# Tuning an antibody Fv against a DUF4351 protein

The target is a DUF4351 domain-containing protein from Nostocales: MQIVTSWMQKGEKQGELKLLMRLLNRRLGEISPQLMGRIENLSTPELENLGEALLDFSSVADLEAWFENLS

The starting antibody Fv is: VH: QVQLVQSGAEVKKPGASVKVSCKASGYTSKFHTDHWVRQAPGQGLEWMGRIYGYNGEIKYAPRLQDRVTMTRDTSTSTVYMELSSLRSEDTAVYYCARHVKPEEDYWGQGTTVTVSS VL: DVVMTQSPLSLPVTLGQPASISCKSSQSLVEENRPTLLNWFQQRPGQSPRRLIYEVSNRVSGVPDRFSGSGSGTDFTLKISRVEAEDVGVYYCMQKLGGLATFGQGTRLEIK

Folding the sequences together gives this model.
Amino acid sequence: MQIVTSWMQKGEKQGELKLLMRLLNRRLGEISPQLMGRIENLSTPELENLGEALLDFSSVADLEAWFENLS
Amino acid sequence: QVQLVQSGAEVKKPGASVKVSCKASGYTSKFHTDHWVRQAPGQGLEWMGRIYGYNGEIKYAPRLQDRVTMTRDTSTSTVYMELSSLRSEDTAVYYCARHVKPEEDYWGQGTTVTVSS
Amino acid sequence: DVVMTQSPLSLPVTLGQPASISCKSSQSLVEENRPTLLNWFQQRPGQSPRRLIYEVSNRVSGVPDRFSGSGSGTDFTLKISRVEAEDVGVYYCMQKLGGLATFGQGTRLEIK
Repeated sequence: MQIVTSWMQKGEKQGELKLLMRLLNRRLGEISPQLMGRIENLSTPELENLGEALLDFSSVADLEAWFENLS
Repeated sequence: QVQLVQSGAEVKKPGASVKVSCKASGYTSKFHTDHWVRQAPGQGLEWMGRIYGYNGEIKYAPRLQDRVTMTRDTSTSTVYMELSSLRSEDTAVYYCARHVKPEEDYWGQGTTVTVSS
Repeated sequence: DVVMTQSPLSLPVTLGQPASISCKSSQSLVEENRPTLLNWFQQRPGQSPRRLIYEVSNRVSGVPDRFSGSGSGTDFTLKISRVEAEDVGVYYCMQKLGGLATFGQGTRLEIK
């Protein structure tokens, strides 16, 4: 039986968010508070998708465009 | 300085197909979406579908999905919409639009397609 | 399909007076922890559509501040505080829930 508790899921999202924010900061520079808030509200699968997409980002405009197509 | 230029007007018979092109010039993010929207004479706007620029994923309006095909050629920055089994009610102006971020979009000039016997 | 219903469909307005356009969706446009993707477009006679308002209430750069959007859930409103001659045209709301867009029927604004 595989059990994933709510505290383990919360810890995984926090870890992914922390890493993703470091990568985004390195790639794009400082992220505005508005965009940062939107990133923090992403689900874990969405954070992972963003992690893959950021490898192809050239500017903050790409992050904004990525959010537009988040569905 | 971004421009979307569409192919010229078309006159078609019922039962034929039409393919409209939309060429983008100028830089935009590759994470854009390209949309097709049509407008019959005196009528409102009808969304037909979109292609996601990053990976080519397509979504069609359910009403049209059996007759519309959207394609693209990334080497020429051109997107296409093909509508098959044309009827008189498909007479419309067909617009392409590129949506980059919530406040940033660009529209083509429109292509008139007339379906008449 | 999310159906967007606008009222009125025809809106004659005296120059300089306010105008108000209603848009109602057949289901809630709220998504958890996401902006509501409700937009307003203007189509002037003979022109391609243009976006005026995105995410319910944000004006696109260059849109006059006499335009404002509001609402939530299923009920949305576009207001023009003082109608000018250049505002003649058809106004559409548009939603994009789940990546599938639908437009309202349009509201034709005319100066009477």

Every judgment of binding here is calculated from a predicted structure, with nothing measured. Numbering runs sequentially along each chain; antibody residues are marked heavy or light, and unmarked residues are the target's.

The site is largely helical. Heavy F31 lies against D56, F57, D62, A65 and W66, while three salt bridges join heavy K30 to D56, light R34 to E46 and light K96 to E68.

## Round 1

Heavy Y54I/light R34A is predicted to impair binding severely. In the parent sequence, the CDR-H2 tyrosine hydrogen-bonds to D56, and the CDR-L1 arginine holds E46 and L70. The variant cannot be placed reliably, and either loss could be responsible.

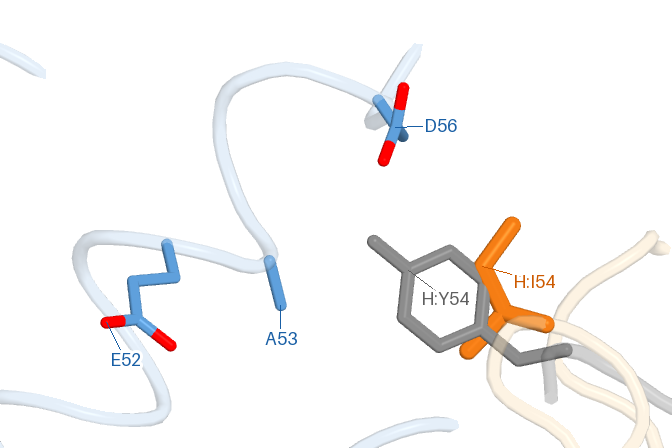
Heavy Y54I near target E52, A53 and D56, with the old side chain gray, the new one orange and target residues blue. Throughout, dashed lines are the polar contacts of just the one model drawn; some don't hold up in repeat predictions, and the text doesn't count them.

## Round 2

Light N33D/R34Y ranks far worse. These CDR-L1 mutations put an acid where asparagine meets N41 and remove the charge paired with E46. No dependable pose emerges, but a more negative loop plausibly suits this acidic site poorly.

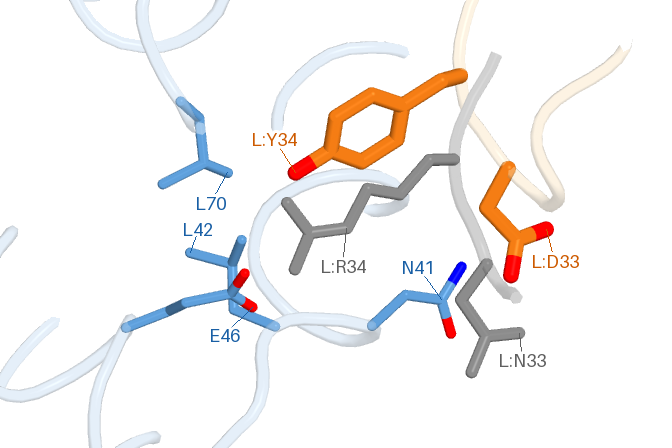
Light N33D/R34Y with target N41, L42, E46 and L70.

## Round 3

Heavy Y52W/K101T is predicted to improve binding and becomes the parent sequence. In CDR-H2, tryptophan keeps tyrosine's contact with N69 and also reaches W66. In CDR-H3, a lysine that grazes E64 gives way to a threonine resting on A61. Either gain may offset heavy Y54's lost contacts with D56.

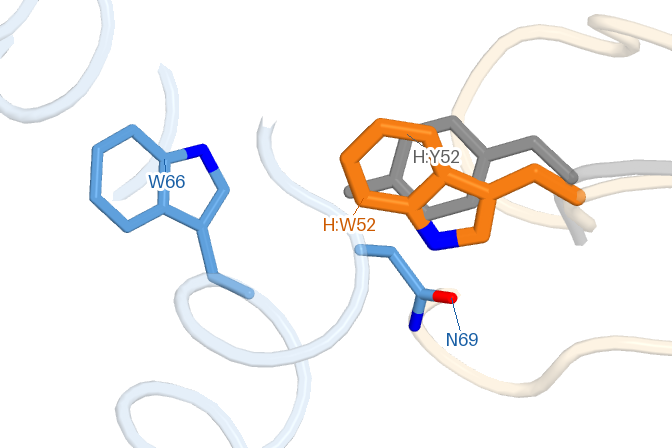
Heavy Y52W with target W66 and N69.

## Round 4

With heavy K30Q/F31I, predicted binding is much weaker. In CDR-H1, glutamine gives up the D56 salt bridge, and isoleucine loses A53 and D56 while gaining A65. The pose shifts, and new hydrogen bonds to N69 apparently cannot compensate.

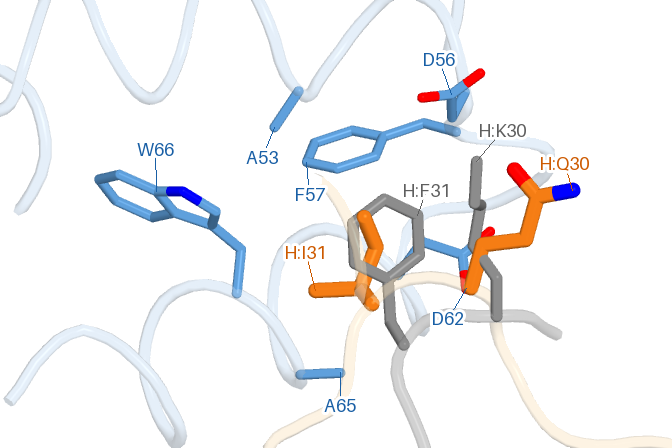
Heavy K30Q/F31I with target A53, D56, F57, D62, A65 and W66.

## Round 5

Heavy F31V alone is strongly disfavored by the calculation. Valine retains F57 and D62 but no longer reaches A53, D56 or W66, suggesting that a short, branched side chain cannot span this patch.

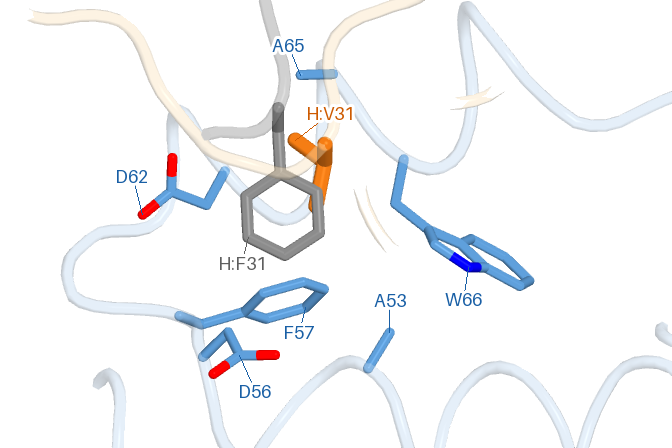
Heavy F31V with target A53, D56, F57, D62, A65 and W66.

## Round 6

Heavy K30R leaves predicted binding essentially unchanged, and lysine stays. Arginine reproduces both the packing and the salt bridge with D56, so either positive side chain seems to serve.

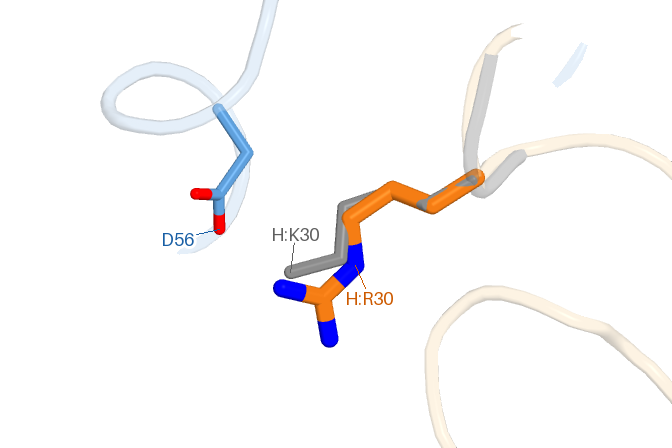
Heavy K30R with target D56.

## Round 7

Heavy K30N/F31R ranks far below the parent sequence. Asparagine cannot form the D56 salt bridge, and arginine brings charge to the position facing F57 and W66. Both are plausible costs, though there is no trustworthy pose to inspect.

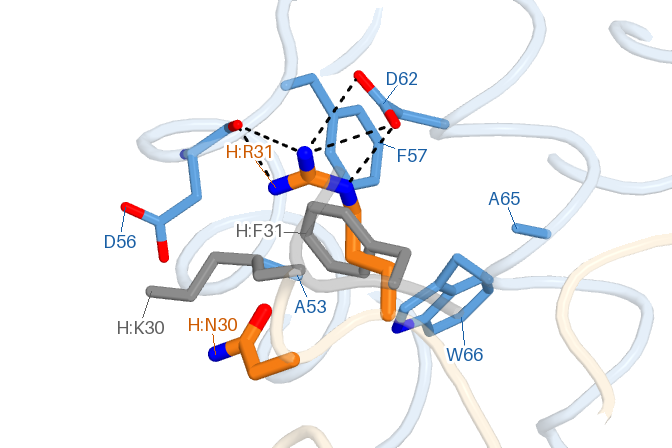
Heavy K30N/F31R with target A53, D56, F57, D62, A65 and W66.

## Round 8

Heavy Y54G ranks about level and is not kept. Glycine gives up tyrosine's contact with A53, and the pose shifts, trading packing on R38, A61 and E64 for A65 and hydrogen bonds to N69. This tolerance points toward light R34A as the costlier mutation in round 1, although the background and replacement differ.

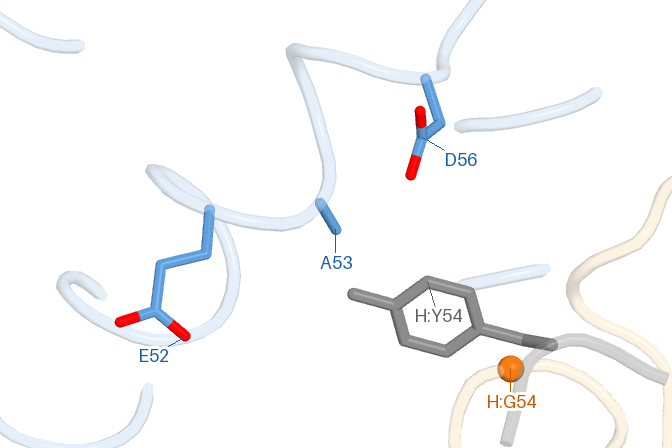
Heavy Y54G with target E52, A53 and D56.

## Round 9

The calculation favors heavy K59T/light K96R, and both mutations are carried forward. The CDR-L3 arginine preserves the E68 salt bridge and adds a hydrogen bond to that residue's backbone. The CDR-H2 threonine sheds only a glancing contact with S71.

The pose shifts, bringing heavy F31 onto A65 and letting its backbone and heavy T33 hydrogen-bond to N69. Arginine's extra hydrogen-bond donors offer an explanation, but neither mutation is tested alone.

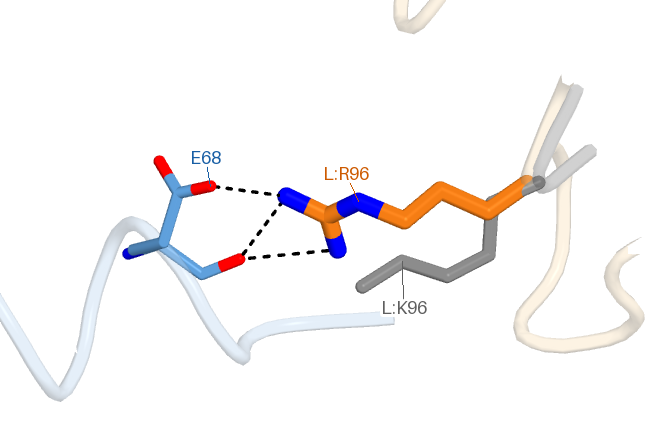
Light K96R with target E68, the old binder superimposed on the new pose.

## Round 10

Heavy T33N/light G99Y is predicted to impair binding. The CDR-H1 asparagine bonds more extensively to N69 than threonine does, while the CDR-L3 tyrosine, like glycine, only brushes S71. Heavy Y54 loses a hydrogen bond it makes to D56 in the current parent sequence, but the contacts do not clearly explain the decline.

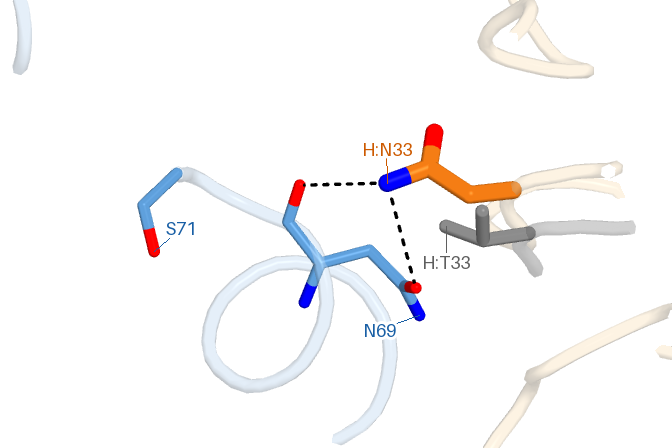
Heavy T33N with target N69 and S71.

## Round 11

Heavy K30R/light N33Y makes little difference to predicted binding, so the parent sequence stands. Arginine again maintains the D56 salt bridge, and tyrosine takes over asparagine's packing against N41.

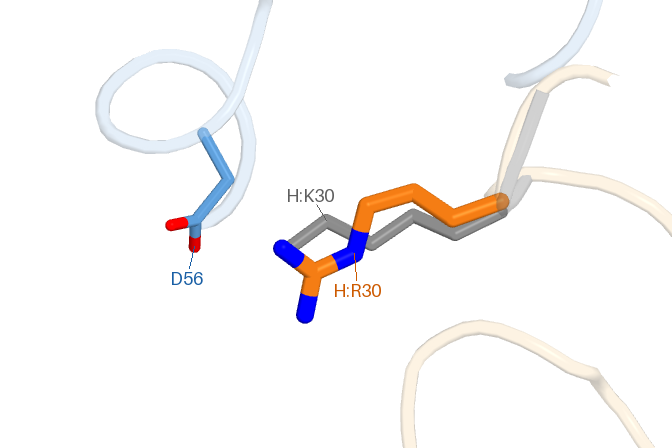
Heavy K30R beside target D56.

## Round 12

Heavy F31W/light G99N ranks worse. Tryptophan covers most of phenylalanine's patch but loses D56, as does heavy Y54, while asparagine sits more closely on S71 than glycine. The larger ring may fit less well, though the two effects are not separated.

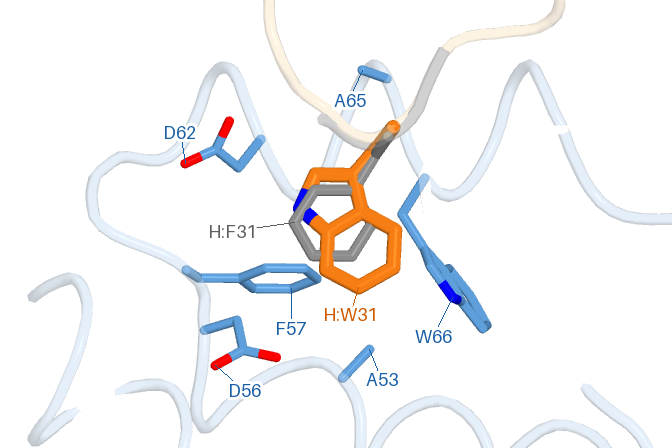
Heavy F31W with target A53, D56, F57, D62, A65 and W66.

## Round 13

Predicted binding is far weaker for light N33Y/R96G. Tyrosine keeps N41 and gains a backbone hydrogen bond to R38, whereas glycine abandons both bonds to E68. Since light N33Y is tolerated in round 11, losing the arginine is the likely cause.

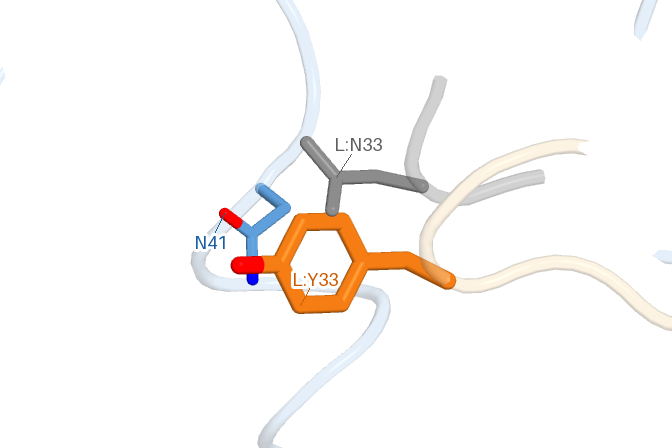
Light N33Y with target N41.

## Round 14

Heavy V100W/light R34Y is heavily disfavored by the calculation. In CDR-H3, valine's backbone hydrogen bond to N69 disappears, and tryptophan merely skims A61, D62 and A65. Tyrosine exchanges the E46 salt bridge for contacts with L70 and the F67 backbone. Heavy F31 also loses A65, W66 and N69, so the damage appears to spread beyond the mutated positions.

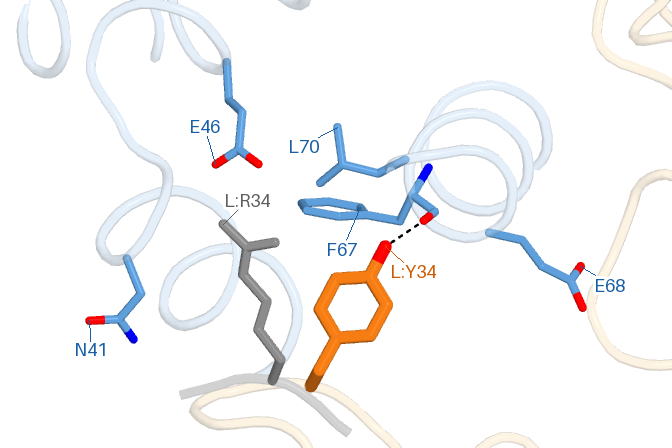
Light R34Y with target N41, E46, F67, E68 and L70.

## Round 15

Heavy Y54R/H99S is predicted to impair binding greatly. Arginine stays against A53 but, despite its charge, loses tyrosine's hold on D56. In CDR-H3, serine forfeits histidine's packing and hydrogen bond with E68, probably because it is too short.

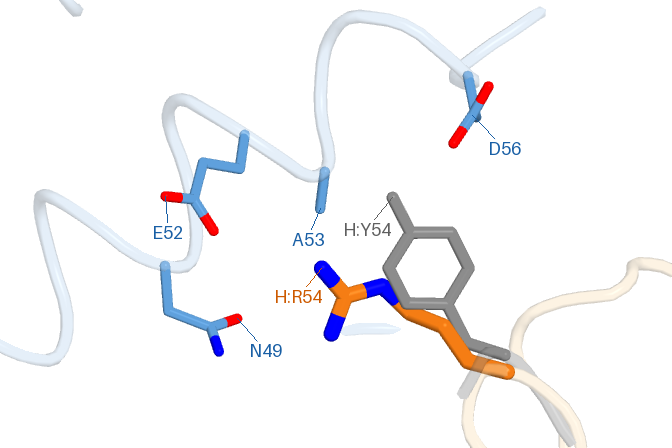
Heavy Y54R with target N49, E52, A53 and D56.

## Round 16

Heavy T33Q/H99S ranks much worse. Glutamine moves threonine's hydrogen bond to the N69 backbone, serine again misses E68, and light R96 loses E68 too. Heavy H99S is shared with round 15, which implicates it without isolating it.

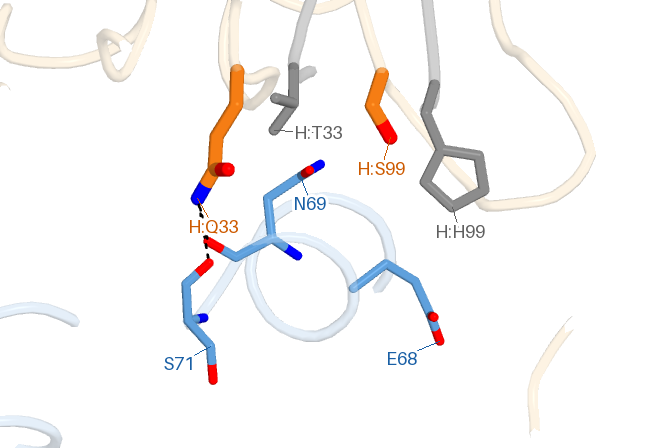
Heavy T33Q/H99S with target E68, N69 and S71.

## Round 17

With heavy F31T, predicted binding falls sharply. Threonine keeps the backbone hydrogen bond to N69, but of the ring's packing partners only F57 remains, and heavy Y54 leaves D56. As with valine, insufficient reach is the probable problem.

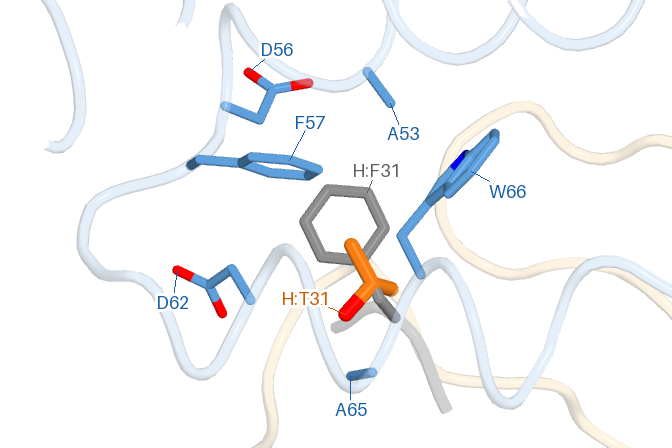
Heavy F31T with target A53, D56, F57, D62, A65 and W66.

## Round 18

Heavy W52K gives stronger predicted binding and is kept. Lysine gives up packing against W66 and hydrogen-bonds to the backbone of N69, L70 and S71, while heavy R50 gains a bond to the S71 backbone. A flexible, positive donor appears to suit the oxygens at the end of the target chain better than a ring does.

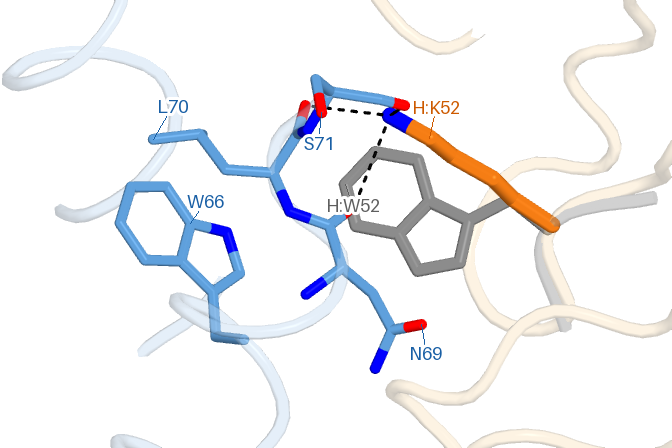
Heavy W52K with target W66, N69, L70 and S71.

## The final design

The round 18 variant is the best overall, ranking far above the start with a confidently predicted interface. It carries heavy Y52K/K59T/K101T and light K96R.

Its sequence is: VH: QVQLVQSGAEVKKPGASVKVSCKASGYTSKFHTDHWVRQAPGQGLEWMGRIKGYNGEITYAPRLQDRVTMTRDTSTSTVYMELSSLRSEDTAVYYCARHVTPEEDYWGQGTTVTVSS VL: DVVMTQSPLSLPVTLGQPASISCKSSQSLVEENRPTLLNWFQQRPGQSPRRLIYEVSNRVSGVPDRFSGSGSGTDFTLKISRVEAEDVGVYYCMQRLGGLATFGQGTRLEIK

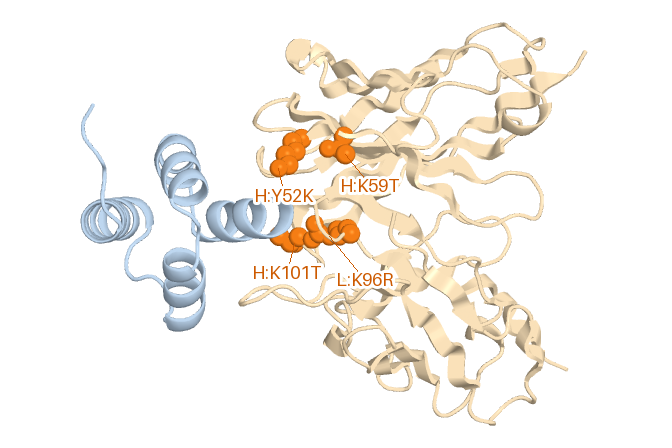
The final complex, with the target pale blue, the antibody pale orange and side chains that differ from the start as orange spheres.

## What this target wants

The predictions favor phenylalanine at heavy 31, spanning A53, D56, F57, D62, A65 and W66. Avoid small replacements such as valine and threonine; even tryptophan ranks worse in the pair tested.

Around that ring, they favor positive partners for the target's acids: lysine or arginine at heavy 30 for D56, arginine at light 34 for E46, and arginine at light 96 for E68, supported by histidine at heavy 99. Every variant that removes one of these interactions ranks far worse, although each carries a second mutation.

The target's final residues appear to want hydrogen-bond donors, with lysine at heavy 52 joined by heavy T33 and R50. Heavy 54 and light 33 show some latitude, tolerating glycine and tyrosine respectively. Avoid gaining bulk or new contacts at the expense of the phenylalanine's fit or the salt bridges around it.